The target is the uncharacterized protein At4g17700 from Arabidopsis thaliana.

Target sequence: MEEYEFLVRVREAGGFDIEHLMDTKPSSCVIGCREFDNNDDYNAHIVLFARMGIHKYNMIQGTNLQLSCVEKYNYRSPRVYSAFYITLIAKDPDACNSLVTFQTRVVEEGFNMTKLSCNIARPKPGPQENAALPRHSVDLEPVDVFYKGSLPEWPPEDAFNDNI

Starting antibody Fv, each chain numbered sequentially: VH: EVQLVESGGGVVQPGRSLRLSCSASGFTFSDYAMSWVRQAPGKGLEWVAYISYDGSNTYYPDSVKGRFTISRDNSKNTLFLQMDSLRPEDTGVYFCAREWDYEYFDYWGQGTPVTVSS VL: DIQMTQSPSSLSASVGDRVTITCRASQGIYDYLTWYQQTPGKAPKLLIYDASNLQTGVPSRFSGSGSGTDYTFTISSLQPEDIATYYCQQYYNLPYTFGQGTKLQIT

Co-folded model of the target and the binder:
């Protein structure tokens, strides 16, 4: 299979659920699927990226979702950037600690994490009952008031390096 | 600063050949995939060739496949397009462009004009 | 091949106007879409990637939106320097394909 043909299949699947495609991956493709493991060398980075996605979603939607755990992540790491497709469980304290499967995509530009961006942050489409009703009852207070005491800090672009 | 400078364009008769060059500076050339994109006079843009960072993968649209060959010399920071069996419809400005490995084109050169006419 | 159709082919507007250009793909492209600006006599310049992400250094009056097959490029308040031809491009699959362009002029 040509490298671009495999990439198209990954794109059709949305990037988050691609394990079924990996047996057809060309050796030239820089795509990996990882079950999340607390002993993974990337553990701190993946947790940071998961929190970035949740934070962005909370700011836009006026919600208070909290990271419960990371389930898995997929990455594509050509030489000049890395894209991480992270599947996680978020908890909604304002909806009786109900759980929702959540998806976020974070891109790391440059070899030494010179720029981070998050371009997907959403409840996983599909099991709407896990995502819809408890979160939609979230308090609509202004976001800045909500975050003053507990807002996660965004790291500088170079806050993470290979030595973390 | 990222710079891409094309050269080698000119006026040629149909059926002849031309070789375009693109000199790259301001970035690590061997880390990036590259493409050639052309623009006919008064027309839109058309992608004509792709090469991976190490040269191991090349792709072409059907309009130029078998006639055009993209190549690179990473030791000289230079991209090439060999254009054989040129046709009048190949007339246009040829741009080299840097890309993010099957992604969008983030930097473009200024282009080199190619005219194929009797 | 994925065909990209821009509308309109040309457009005249006044300084300060809101300008909207549309781009339609012949199949779903899942936000793998860029918008380029080409001023006369110059190379194309990347404005927006992934349908809605603004490239570094691009003024905030430019924006992109849409999904699936239908994408929109907007200039919130047209400036004199925005005279250009604008192109969408899909990079979902090879061959990369461009819209035919929208020539923007100021009245």

All structures and binding effects described here are predicted, not measured.

## Candidate 1

The heavy substitutions are D to Y at position 31, Y to M at 59 and E to W at 103; the light ones are T to N at 56 and Y to V at 92. Heavy D31 and E103 form salt bridges with target R79 and R11, respectively, and the other old residues contact target E2, Y4, V8, R11 and K115.

The set is predicted to be severely damaging, and the starting design stays. No reliable pose emerges, but placing aromatics where acids meet arginines plausibly contributes.

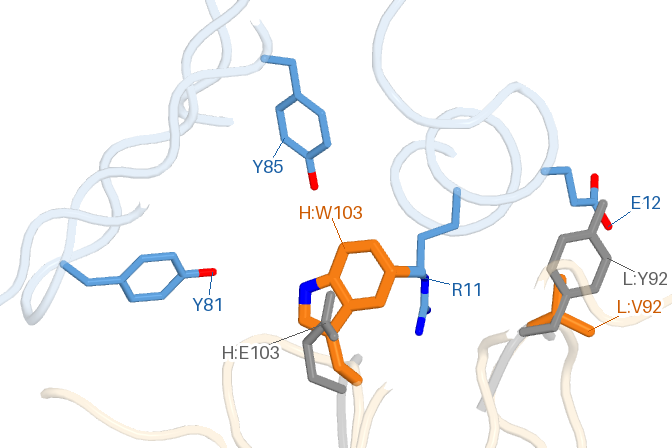
Heavy E to W at 103 and light Y to V at 92 near target R11 and Y81, with old side chains gray, new ones orange and target residues blue. Throughout, dashed lines are the polar contacts of just the one model drawn; some don't hold up in repeat predictions, and the text doesn't count them.

## Candidate 2

The light chain takes G to S at position 28, Y to S at 30 and D to Y at 31. Only Y30 reaches the target, grazing R11.

The candidate is predicted to bind slightly worse and is dropped. Light S30 hydrogen-bonds to the target A131 backbone and light Y31 rests against target R135, gains that do not explain the decline.

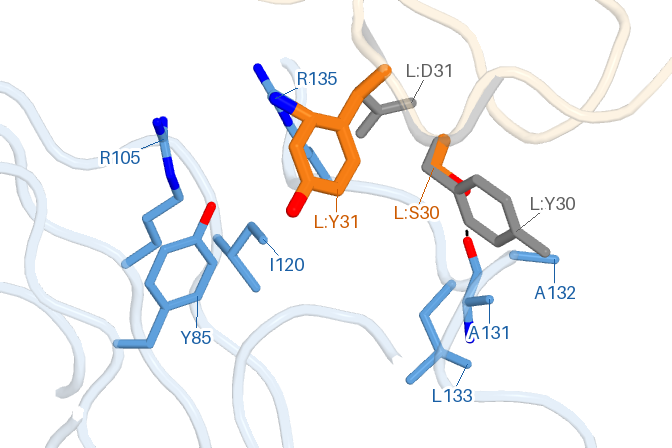
Light Y to S at 30 and D to Y at 31, with target A131 and R135.

## Candidate 3

The sole substitution is light Y to W at position 91, which makes a backbone hydrogen bond with target R11.

It is predicted to be tolerated, without benefit, and is not kept. Tryptophan preserves the bond and packs against R11, while heavy E103 loses its salt bridge to that arginine. The effects may cancel.

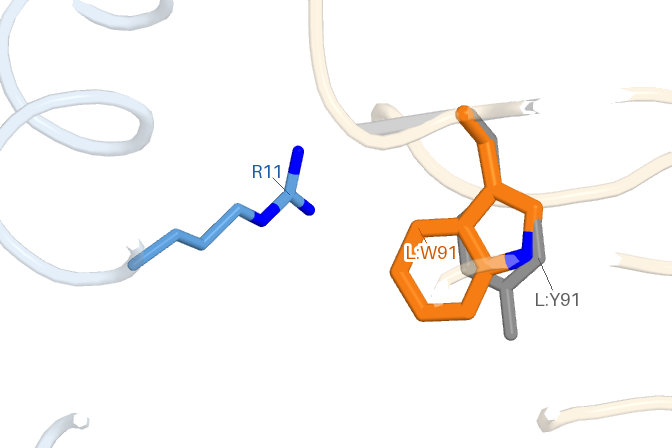
Light Y to W at 91, with target R11.

## Candidate 4

Heavy Y to D at position 53 and E to Q at 103 accompany light Y to K at 91. Heavy Y53 lies against target R79, heavy E103 contacts target R11 and Y81, and light Y91 also meets R11.

The combination is expected to reduce affinity greatly and is discarded. The pose is uncertain, though removing an acid and adding a lysine near R11 could create repulsion.

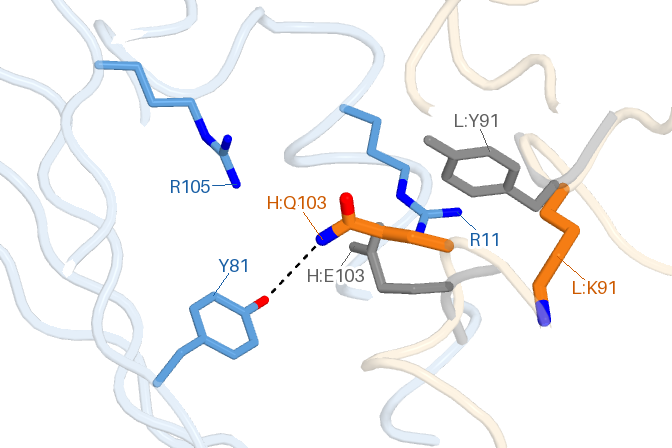
Heavy E to Q at 103 and light Y to K at 91, with target R11, Y81 and R105.

## Candidate 5

The heavy chain takes S to K at position 52, N to R at 57, P to A at 61 and Y to W at 104, alongside light Q to E at 55. Only heavy N57 has a stable contact, a hydrogen bond to target E3.

The set is predicted to boost binding and becomes the best design so far. Heavy K52 forms a salt bridge with E3, heavy R57 hydrogen-bonds to target S28, and light Y30 gains packing against target E12. The new charge pair is a likely contributor, although no substitution is isolated.

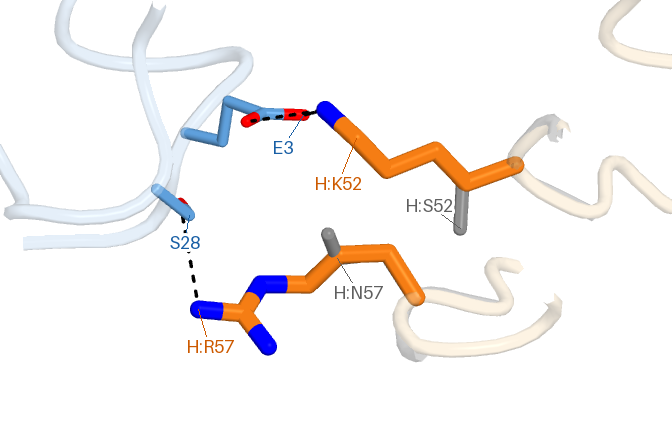
Heavy S to K at 52 and N to R at 57, with target E3 and S28.

## Candidate 6

Two heavy reversions, R to N at position 57 and A to P at 61, join light Y to W at 96. Of the old residues, only R57 engages the target, at S28.

The result is computed to be unfavorable, so candidate 5 stands. Heavy N57 merely brushes target E3, and heavy E103 loses a salt bridge with target R76. Light-chain contacts are both gained and lost, leaving the cause unclear.

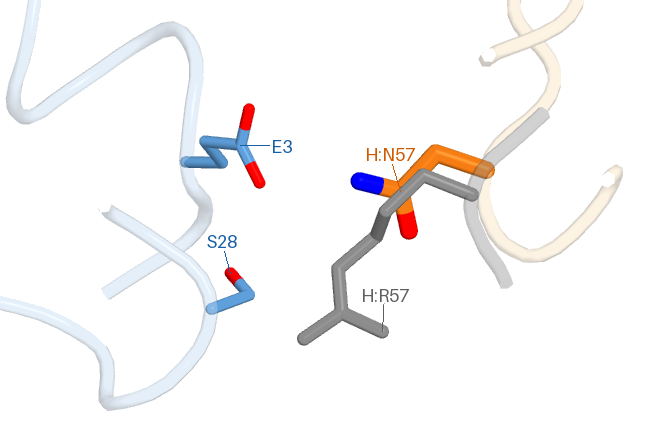
Heavy R to N at 57, with target E3 and S28.

## Candidate 7

The light substitutions are Y to Q at position 32 and N to L at 53. Y32 packs against target R11, whereas N53 hardly reaches target N119.

The pair is predicted to diminish binding sharply and is rejected. No dependable pose is obtained; losing the aromatic face against the flat guanidinium of R11 is one possible cause.

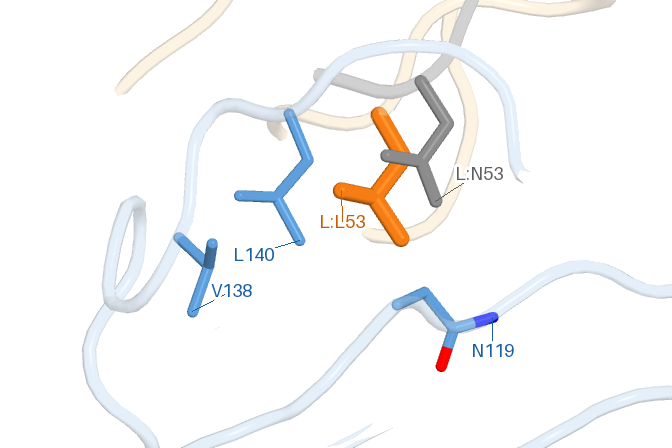
Light N to L at 53, with target N119, V138 and L140.

## Candidate 8

Heavy Y to D at position 102 accompanies light Y to F at 32 and N to M at 53. Heavy Y102 packs against target E3, Y4 and L7 and hydrogen-bonds to E3 and, through backbone, R11. The light residues adjoin target R11 and N119.

This candidate is predicted to bind far worse and is set aside. Its placement is unresolved, but aspartate would plausibly remove helix packing and repel E3.

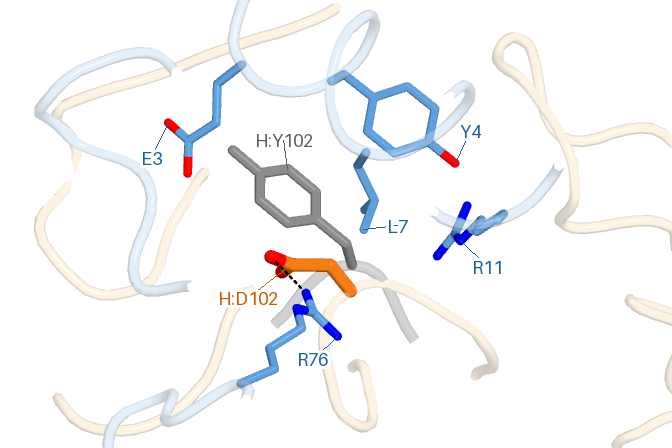
Heavy Y to D at 102, with target E3, Y4, L7 and R11.

## Candidate 9

Heavy T to K at position 58 and W to R at 100 come with light N to T at 53. Heavy W100 rests on target Y81 and E109, heavy T58 has no stable contact, and light N53 grazes target N119.

The set is expected to enhance affinity and is carried forward. Heavy R100 packs against target V80 and Y81 and forms a salt bridge with E109, so arginine may preserve packing while adding a complementary charge. Light D50 also switches its salt bridge from target R105 to R135, and heavy E103 loses its bridge to target R11, so credit remains uncertain.

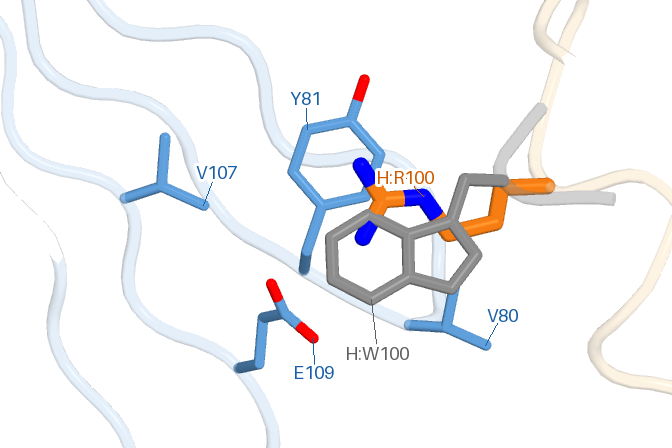
Heavy W to R at 100, with target V80, Y81 and E109.

## Candidate 10

The heavy chain takes S to W at position 30, D to Q at 31, Y to F at 32 and K to N at 52. The first three old residues lie along target R79 and V80. D31 forms a salt bridge with R79, and K52 with target E3.

These changes are computed to be strongly unfavorable, and candidate 9 remains. Without a trustworthy pose, the loss of two charge pairs is only a tentative explanation.

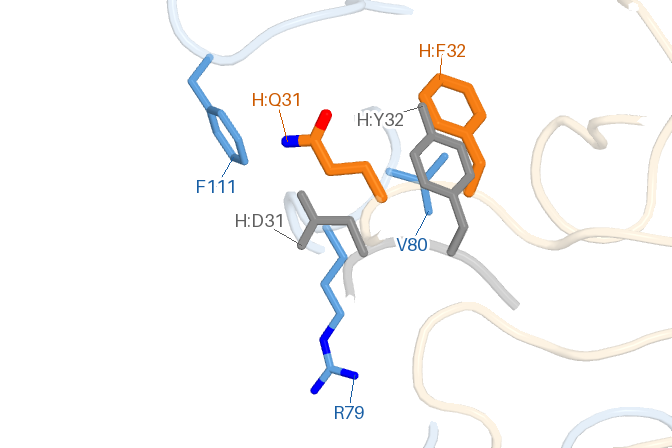
Heavy D to Q at 31 and Y to F at 32, with target R79 and V80.

## Candidate 11

The heavy substitutions are R to N at position 57, Y to W at 102 and W to Y at 104. R57 bonds to target S28, Y102 spans target E3, Y4, L7 and R11, and W104 has no lasting contact.

The set is predicted to be damaging and is not adopted. Heavy W102 retains the other contacts but loses E3, which heavy N57 now hydrogen-bonds to. Tyrosine may fit beside E3 better than the larger indole does.

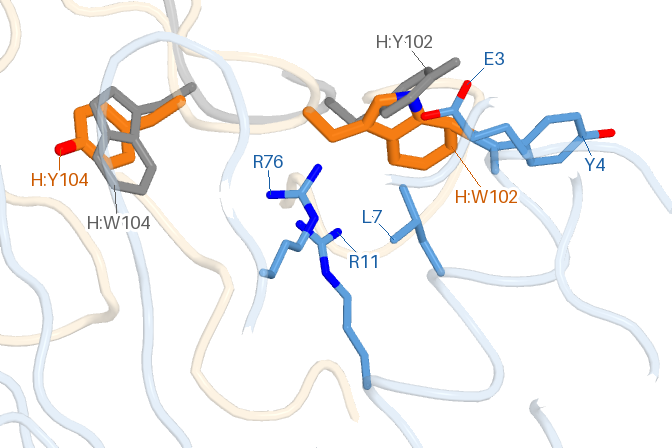
Heavy Y to W at 102 and W to Y at 104, with target E3, Y4 and L7.

## Candidate 12

Heavy Y to E at position 53 joins light D to Q at 50 and T to Y at 56. Heavy Y53 lies against target R79, light D50 pairs with target R135 and contacts H136, and light T56 now has no steady partner.

The candidate is predicted to bind worse and is dropped. Heavy E53 still meets R79 and light Y56 reaches target P142 and D144, but light Q50 only skims R135. Losing the D50 contacts may matter, even though light D31 takes up a salt bridge with R135.

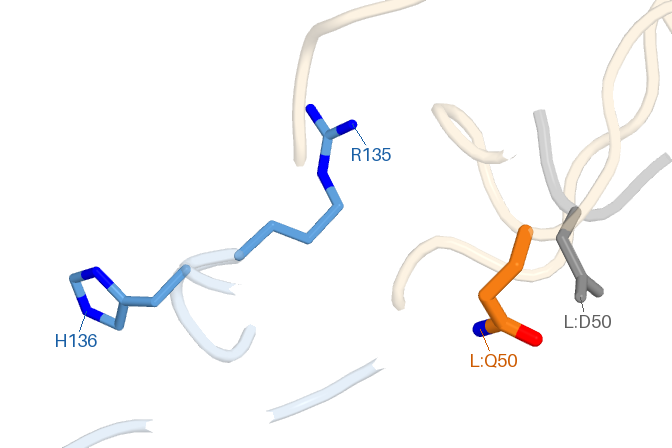
Light D to Q at 50, with target R135 and H136.

## Candidate 13

The heavy chain takes K to R at position 52 and R to N at 57. K52 forms a salt bridge with target E3, and both old residues hydrogen-bond to target S28.

The pair is expected to leave affinity about unchanged and is not retained. Heavy R52 keeps both interactions and heavy N57 bonds to E3, suggesting that either cation serves at position 52.

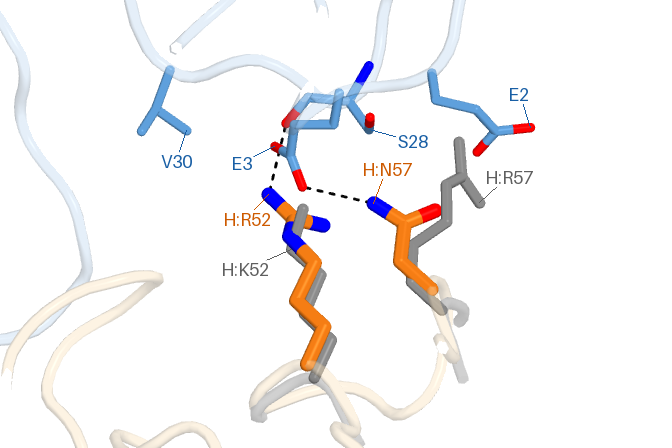
Heavy K to R at 52 and R to N at 57, with target E3 and S28.

## Candidate 14

Heavy T to R at position 28, Y to W at 32, D to E at 54 and R to N at 57 accompany light D to S at 31. Heavy Y32 contacts target V80, heavy R57 target S28, and light D31 target R135; the other two lack stable contacts.

The set is predicted to be slightly advantageous and is kept. Heavy W32 still covers V80, while the other new residues touch little or nothing. Heavy S30 and Y59 gain hydrogen bonds involving backbone with target R79 and E3, respectively, but heavy D31 and E103 lose salt bridges. These contacts do not clearly explain the small gain.

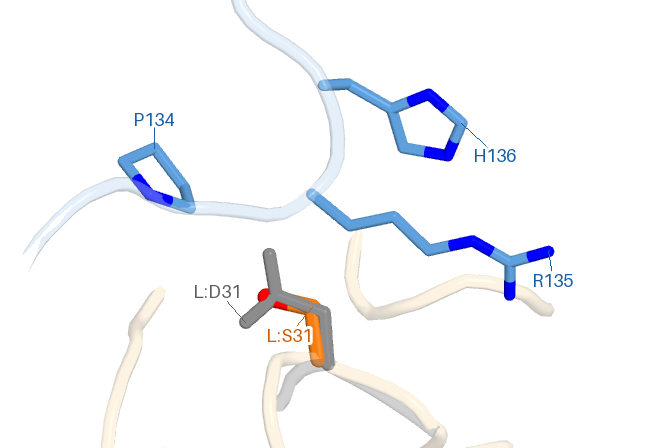
Light D to S at 31, with target P134, R135 and H136.

## Final design and target preferences

Candidate 14, built on candidates 5 and 9, is the best overall. It is predicted to bind far better than the starting design, with a confidently modelled interface.

Final sequence: VH: EVQLVESGGGVVQPGRSLRLSCSASGFRFSDWAMSWVRQAPGKGLEWVAYIKYEGSNKYYADSVKGRFTISRDNSKNTLFLQMDSLRPEDTGVYFCARERDYEWFDYWGQGTPVTVSS VL: DIQMTQSPSSLSASVGDRVTITCRASQGIYSYLTWYQQTPGKAPKLLIYDASTLETGVPSRFSGSGSGTDYTFTISSLQPEDIATYYCQQYYNLPYTFGQGTKLQIT

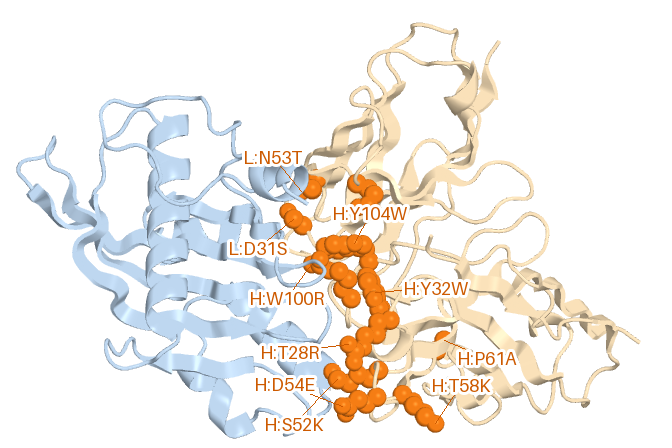
The final complex, with the target pale blue, the binder pale orange and side chains that differ from the start as orange spheres.

The predictions favor aromatic packing along the target helix from E3 to E12, supplied by heavy Y59 and Y102 and light Y30, Y32 and Y92. They favor lysine or arginine at heavy 52 facing target E3, and arginine at heavy 100 facing target E109. Acids appear suited to heavy 101 by target R76, heavy 103 by target Y81, and light 50 by target R135 and H136. The target loop from P78 to V80 is covered by heavy D31 and aromatics at heavy 32 and 53.

The predictions disfavor sets that remove the acids at heavy 31, heavy 103 or light 50, replace heavy Y102, or strip the ring from light 32. Added contacts alone do not ensure better predicted binding. Because nearly all substitutions come in groups, these preferences for individual positions remain inferences.